The target is a TonB C-terminal domain-containing protein from an unclassified Nitrospira.

Target sequence: MSDAPGSPPVDADPFAIGKSRGRFAGYSDILTASIQSKYEQPPSLPDDLEYAVMCELVLDEQGRVLEYRLLNSSGSLLFDQSALDALSKLTQVRPPPEGMDRIVTVKFFPPT

Starting minibinder: SSLEREIKRLKRELRGLFDYIFDNFPGDSSRAFNILMRAMRRARAEPDLAVKRRILLEGIAEMERLIRAN

Backbone model:
Amino acid sequence: MSDAPGSPPVDADPFAIGKSRGRFAGYSDILTASIQSKYEQPPSLPDDLEYAVMCELVLDEQGRVLEYRLLNSSGSLLFDQSALDALSKLTQVRPPPEGMDRIVTVKFFPPT
Amino acid sequence: SSLEREIKRLKRELRGLFDYIFDNFPGDSSRAFNILMRAMRRARAEPDLAVKRRILLEGIAEMERLIRAN
Repeated sequence: MSDAPGSPPVDADPFAIGKSRGRFAGYSDILTASIQSKYEQPPSLPDDLEYAVMCELVLDEQGRVLEYRLLNSSGSLLFDQSALDALSKLTQVRPPPEGMDRIVTVKFFPPT
Repeated sequence: SSLEREIKRLKRELRGLFDYIFDNFPGDSSRAFNILMRAMRRARAEPDLAVKRRILLEGIAEMERLIRAN
């Protein structure tokens, strides 16, 4: 098997090993930002460092959102419902890269 | 208080470790998320700031063990 010729020398980056294993990690961040753009934070939500959900999106090759669901409760019905409301508005995202699984797990935290 | 600032720092560190696992070891994302949420729920329920600090440190240690297992 041939080695990929684009392997960079990253001698100053202590996390380079992790980055090479997560080559689609940037796409998940784009999806998190897309969810955040639709999210309306409830006015009474307390310290936002404590709430998170993981979401699953089913995408087509053009980035249309075919299905979505929460994978867990955050422990706040208010946050969970607000995340679902944001997901319900998310009909189109950036097309997923070629070779990427189109069933995508996305983390979502309240913006701070 | 300095202890309240440290607790906030530990929450950010714990979340950062979860982010690192999510980005780099996606097969462990569910386990990492469970560590994160258990620590956050336990810390939230604890009124004693010193005990809250220990709960968060335990969660951080669990995340670090998960990272080392990869």

Every structure and effect described here comes from a computer prediction, not from measurement.

## Candidate 1

Mutating phenylalanine 33 to asparagine, in the binder's second helix, is predicted to bind far worse. Phe33 lies against the target's Ala52, Val53, Met54 and Asn72, where a strand meets neighboring loops. With the smaller, polar residue, the model finds no reliable placement, which suggests that this design depends on the ring's packing.

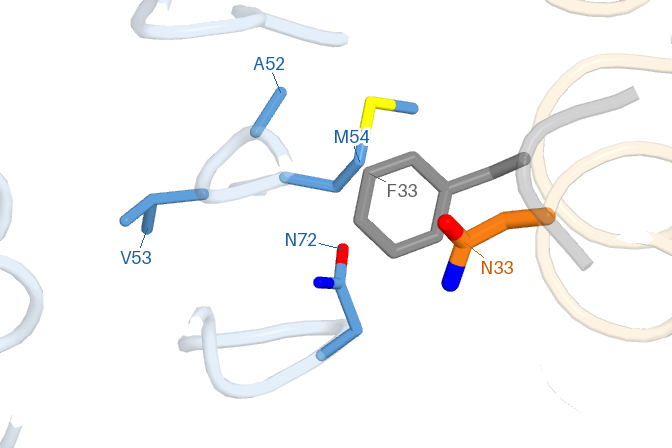
Phenylalanine 33 to asparagine near target Ala52, Val53, Met54 and Asn72, with the old side chain gray, the new one orange and the target's residues blue. Throughout, dashed lines are the polar contacts of just the one model drawn; the text goes by what most predictions agree on, which may be fewer bonds.

## Candidate 2

Changing arginine 15 to leucine, in the binder's first helix, is predicted to be deleterious. Arg15 rests on the target's Phe109, and the leucine version docks only uncertainly. Arginine's long, charged side chain may suit that aromatic ring in a way that hydrophobicity alone cannot match.

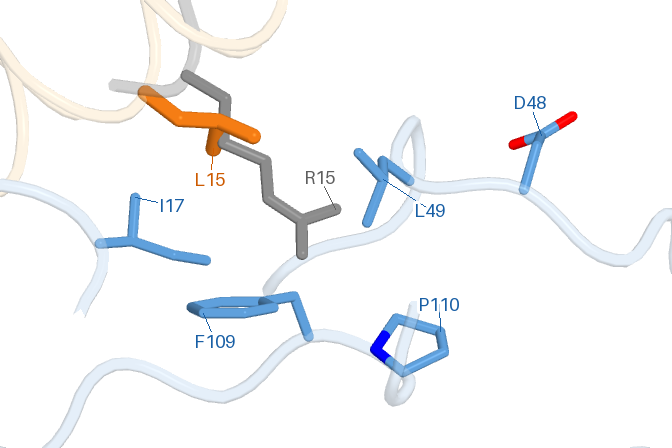
Arginine 15 to leucine, with target Asp48, Leu49, Phe109 and Pro110.

## Candidate 3

With phenylalanine 33 to glycine, the binder is much less likely to bind, by the model. No side chain remains to cover the target's Ala52, Val53, Met54 and Asn72, and no dependable pose emerges. Glycine may also weaken the helix.

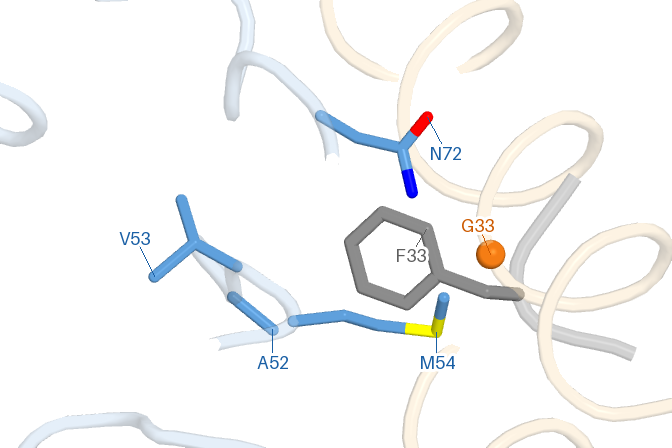
Phenylalanine 33 to glycine, with target Ala52, Val53, Met54 and Asn72.

## Candidate 4

Tyrosine 20 to tryptophan, in the binder's first helix, is predicted to be neutral. Neither ring makes lasting contact with the target. The binder's Asp23 is no longer close to the like-charged target Asp29, but this brings no evident benefit. The starting design stays the best so far.

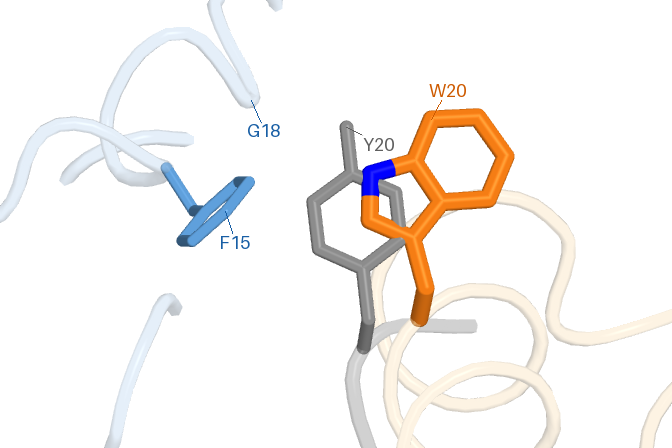
Tyrosine 20 to tryptophan, with target Phe15 and Gly18.

## Candidate 5

Mutating arginine 44 to tyrosine, in the binder's second helix, is predicted to stabilize the complex. Arg44 lies against the target's Glu50 and Tyr51 and forms a salt bridge with Glu50. Tyr44 instead meets Asp48 and Leu49 in the same loop, and the binder shifts.

The binder's Arg41 gains a hydrogen bond to the target's Ser74 backbone. Binder Lys11 loses its packing on Leu49 and its salt bridge to Glu50, and binder Asp23 moves away from Asp29. Aromatic packing and the new position apparently outweigh the lost charge pairs. Tyr44 is carried forward.

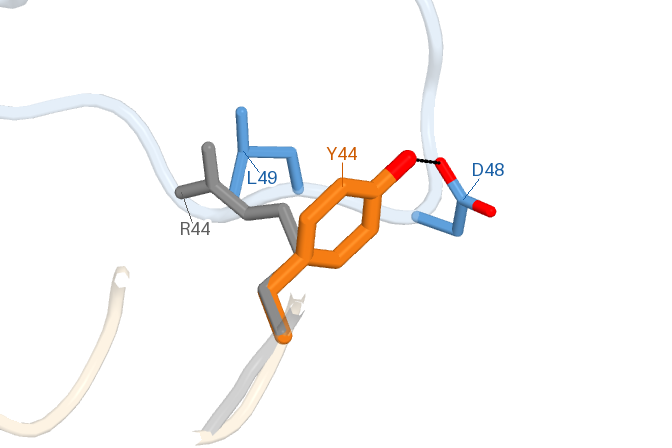
Arginine 44 to tyrosine near target Asp48 and Leu49, with the old binder laid onto the new pose.

## Candidate 6

On the Tyr44 background, phenylalanine 33 to asparagine is predicted to be strongly deleterious. In the best design so far, Phe33 reaches the target's Phe109 as well as Ala52, Val53, Met54 and Asn72. Without it the placement is unreliable, so Tyr44 does not appear to make up for the missing ring.

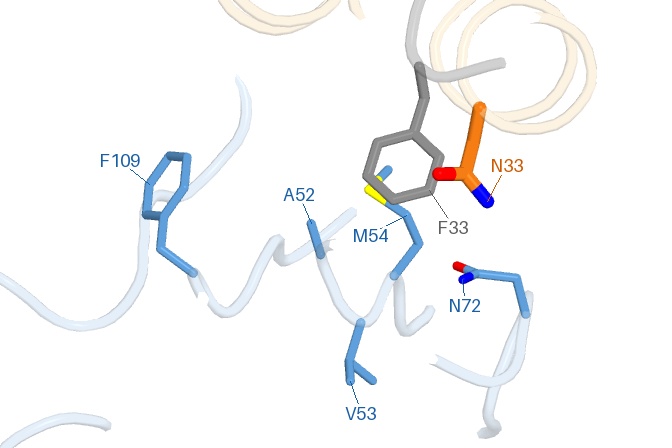
Phenylalanine 33 to asparagine, with target Ala52, Val53, Met54, Asn72 and Phe109.

## Candidate 7

The binder is predicted to bind much worse with phenylalanine 33 to tyrosine. Tyr33 keeps the packing on the target's Ala52, Val53, Met54 and Asn72 and adds hydrogen bonds to the backbone of Ala52 and Ser73, while binder Met40 picks up Glu50. However, the ring no longer touches the target's Phe109. Accommodating the hydroxyl may pull it from that hydrophobic partner, at a cost the hydrogen bonds do not repay.

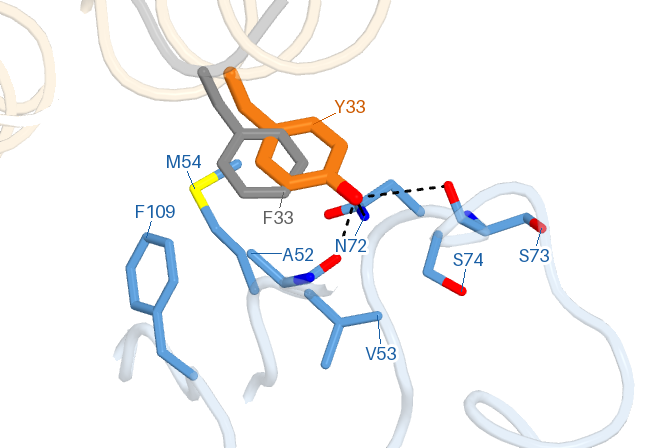
Phenylalanine 33 to tyrosine, with target Ala52, Val53, Met54, Asn72, Ser73 and Phe109.

## Candidate 8

Phenylalanine 18 to tyrosine, in the binder's first helix, is predicted to destabilize the complex severely. Phe18 sits against the target's Lys107, on a strand, and the nearby Phe109. The variant cannot be placed with confidence, perhaps because this snug site has no room or partner for a hydroxyl.

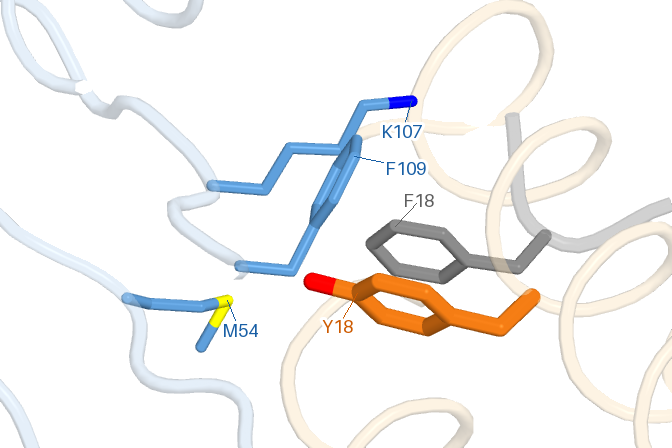
Phenylalanine 18 to tyrosine, with target Met54, Lys107 and Phe109.

## Candidate 9

Changing arginine 15 to tyrosine makes the binder far less likely to bind, by the model. Arg15 contacts the target's Phe109 while sitting near the like-charged Lys107. Tyrosine removes that possible repulsion, yet leaves the pose uncertain. Together with the leucine result, this suggests that arginine's reach or charge matters here.

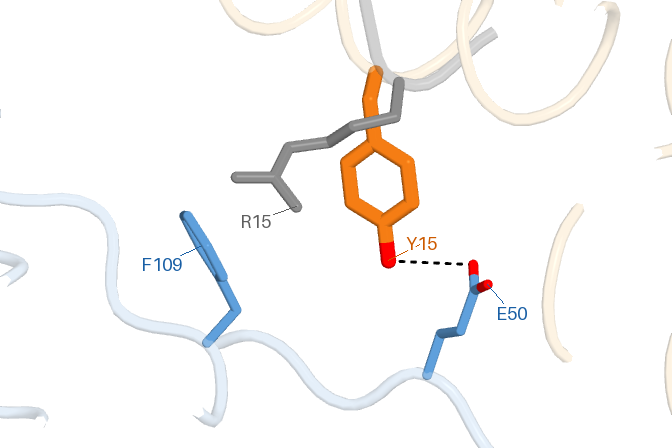
Arginine 15 to tyrosine, with target Glu50 and Phe109.

## Candidate 10

Phenylalanine 18 to proline is predicted to be highly deleterious. It removes the ring that covers the target's Lys107 and Phe109, and the model settles on no clear arrangement. Proline also lacks the backbone hydrogen that a helix needs, so lost packing and a distorted helix could both contribute.

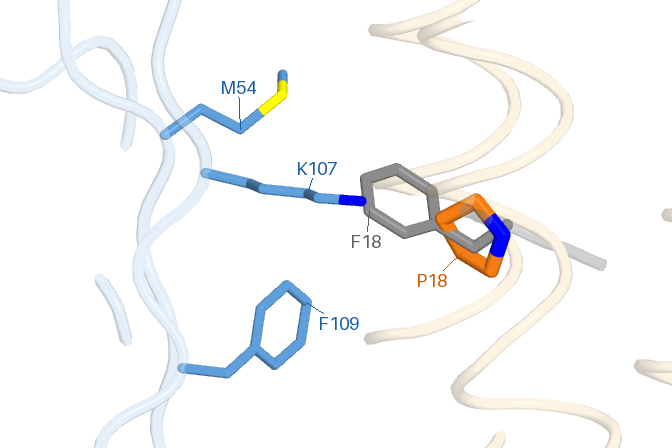
Phenylalanine 18 to proline near target Met54, Lys107 and Phe109, with the variant laid onto the earlier design's pose.

## Candidate 11

Mutating serine 30 to glutamine, early in the binder's second helix, is predicted to be beneficial. Ser30 only grazes the target's Met54, whereas Gln30 packs against it. The longer side chain probably closes a gap while keeping a polar tip that tolerates water. Gln30 joins Tyr44 in the best design so far.

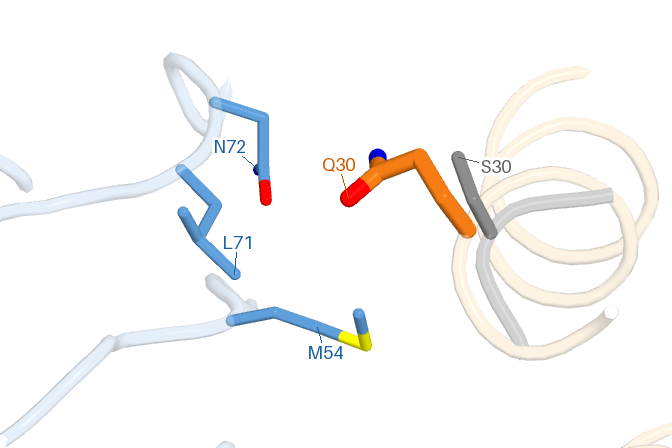
Serine 30 to glutamine, with target Met54, Leu71 and Asn72.

## Candidate 12

Arginine 12 to glutamate, phenylalanine 33 to asparagine and arginine 38 to aspartate are together predicted to bind far worse. Binder positions 12 and 38 have no persistent target contact before or after. Asn33 touches the target's Met54 and hydrogen-bonds to Asn72, but gives up the ring's contacts with Ala52, Val53 and Phe109.

The binder's Phe18 and Leu36 also lose Phe109, while its Arg15 gains a salt bridge to Glu50 and its Met40 packs on that residue. Uncovering Phe109 is a plausible cause of the decline, though the mutations' separate shares are unknown.

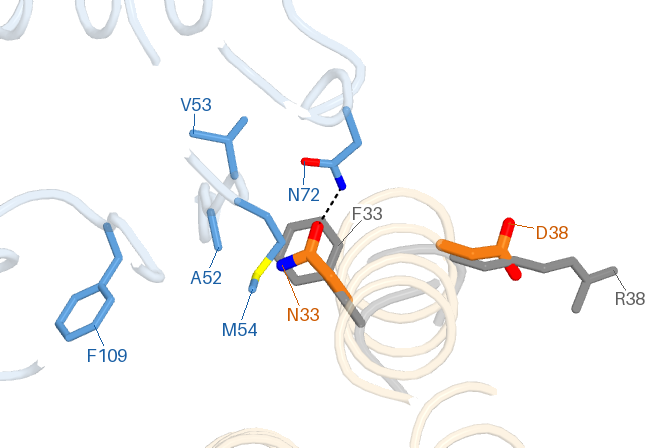
Phenylalanine 33 to asparagine and arginine 38 to aspartate, with target Ala52, Val53, Met54, Asn72 and Phe109.

## Candidate 13

Made alone on the design with Gln30 and Tyr44, phenylalanine 33 to asparagine is predicted to destabilize the complex greatly. The ring's packing on the target's Ala52, Val53, Met54, Asn72 and Phe109 gives way to an uncertain pose. This mutation is thus enough for a large predicted loss without either charge reversal.

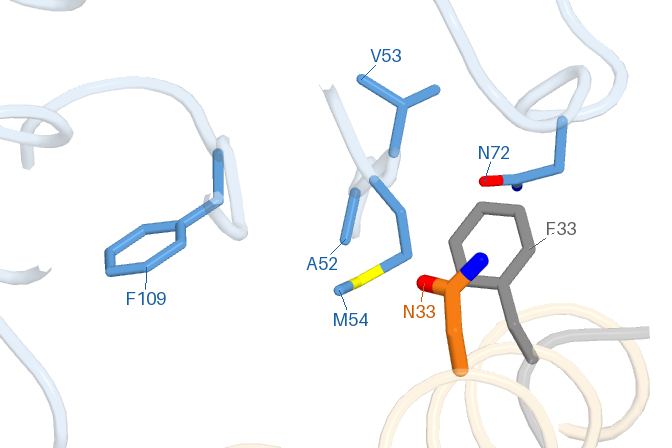
Phenylalanine 33 to asparagine, with target Ala52, Val53, Met54, Asn72 and Phe109.

## Candidate 14

Combining phenylalanine 33 to asparagine, leucine 36 to phenylalanine and arginine 38 to aspartate is predicted to bind better. The binder shifts, and Asn33 hydrogen-bonds to the target's backbone at Ala52, Val53 and Met54, as well as to Asn72, while packing against those residues. Phe36 keeps leucine's contact with the target's Phe109 and extends to Glu50 and Ala52. Asp38 stays clear of the target.

Elsewhere, binder Gln30 reaches target Leu71, binder Asn34 hydrogen-bonds to Asn72, and binder Met37 meets Ser74. A likely reading is that the ring at 36 takes over the hydrophobic role, freeing asparagine's amide to pair with exposed backbone at the strand edge. Phe36 is not tested alone, so the credit belongs to the combination. All three mutations are carried forward.

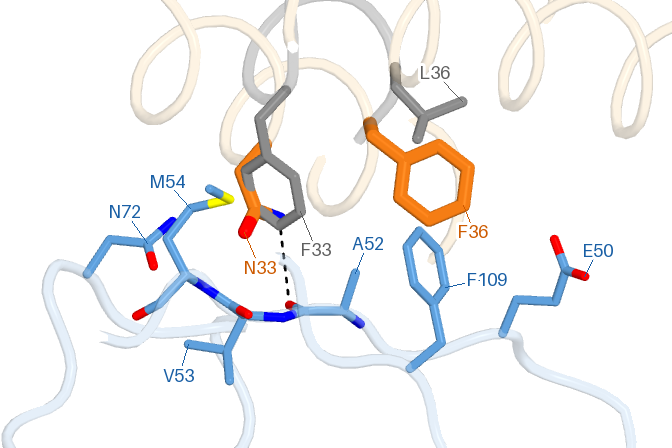
Phenylalanine 33 to asparagine and leucine 36 to phenylalanine, with target Glu50, Ala52, Val53, Met54, Asn72 and Phe109.

## Candidate 15

Arginine 12 to glutamate, in the binder's first helix, leaves predicted binding about the same. Neither residue engages the target in this pose, and the mutation is not kept. Its neutrality here hints that candidates 12 and 14 differ mainly because of position 36.

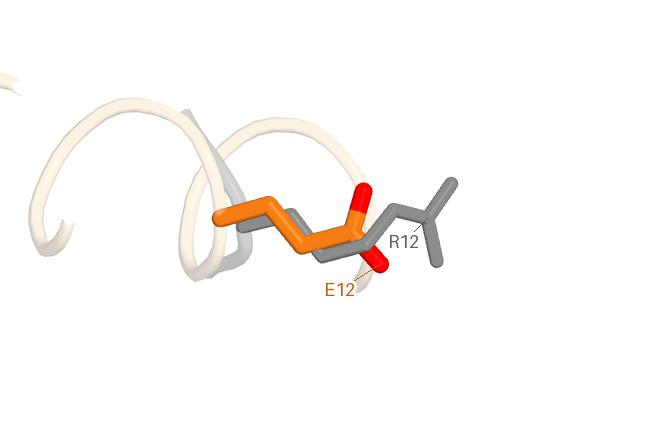
Arginine 12 to glutamate, with no target residue close enough to be drawn.

## Candidate 16

With methionine 40 to histidine, in the second helix, the binder is less likely to bind, by the model. Both residues lie against the target's Glu50. Binder Gln30 gains contact with Asn72 and binder Met37 with Glu50, while binder Arg41 loses Gly75. These small changes do not clearly explain the result, though flexible methionine may fit the loop more easily.

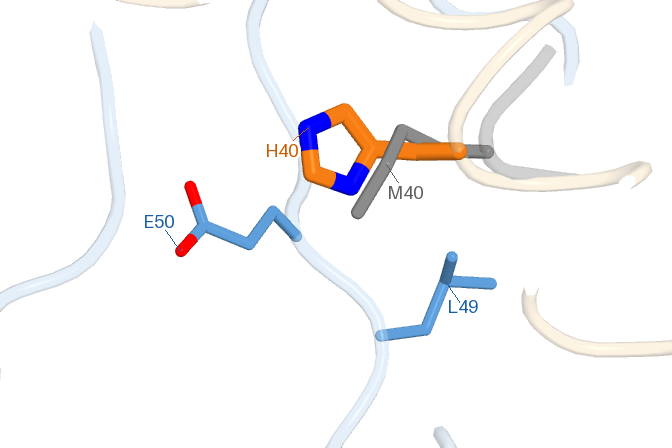
Methionine 40 to histidine, with target Leu49 and Glu50.

## Candidate 17

Asparagine 33 to phenylalanine, phenylalanine 36 to tyrosine and methionine 37 to histidine are jointly predicted to be deleterious. Phe33 regains the target's Phe109 but cannot make asparagine's hydrogen bonds. Tyr36 keeps Phe109 and loses Glu50 and Ala52. His37 hydrogen-bonds to the target's Ser74 backbone but gives up methionine's packing on Tyr51 and Ala52.

The pose shifts, and binder Tyr44 gains a hydrogen bond to target Asp48. The binder also loses the contacts of its Gln30 with Leu71, Asn34 with Asn72 and Arg41 with Gly75. The arrangement seen in candidate 14 seems to come apart, though no single mutation can be blamed.

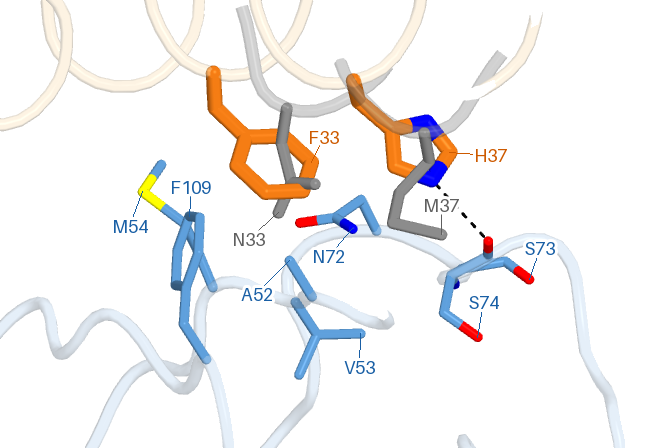
Asparagine 33 to phenylalanine and methionine 37 to histidine, with target Ala52, Val53, Met54, Asn72, Ser74 and Phe109.

## The resulting design

Candidate 14 is the best overall, carrying Gln30, Asn33, Phe36, Asp38 and Tyr44. It is predicted to bind far better than the start, with a confidently modelled interface.

Final sequence: SSLEREIKRLKRELRGLFDYIFDNFPGDSQRANNIFMDAMRRAYAEPDLAVKRRILLEGIAEMERLIRAN

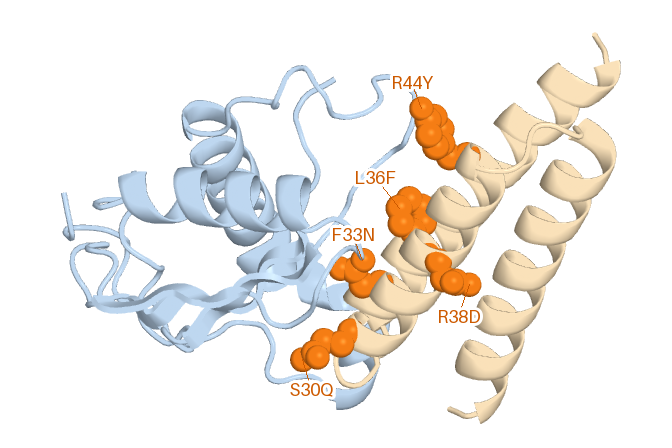
The whole final complex, with the target pale blue, the binder pale orange and side chains that differ from the start as orange spheres.

## What this target wants

The predictions favor keeping the target's Phe109 covered, here by the binder's Arg15, Phe18 and Phe36. Binder Phe18 and Phe22 also pack on target Met54 and Lys107, and binder Asp19 forms a salt bridge with that lysine.

Along the target's Ala52 to Met54, they favor a hydrogen-bonding asparagine at binder position 33, but only in the combination that includes Phe36. With leucine at 36, phenylalanine is the best residue tried at 33. Nearby, the longer glutamine at 30 reaches target Met54 and Leu71, and binder Asn34 and Arg41 hydrogen-bond to the loop carrying Asn72 and Ser74. Against the target's loop from Pro46 to Ala52, the model prefers the binder's tyrosine at 44 to a salt-bridging arginine, and its methionine at 40 to histidine.

The predictions argue against leucine or tyrosine at binder position 15, tyrosine or proline at 18, and glycine or tyrosine at 33. Extra hydrogen bonds do not appear to help when they cost packing on Phe109, and the mutations tried at positions 12 and 20, which lack lasting contact in those designs, offer no predicted gain.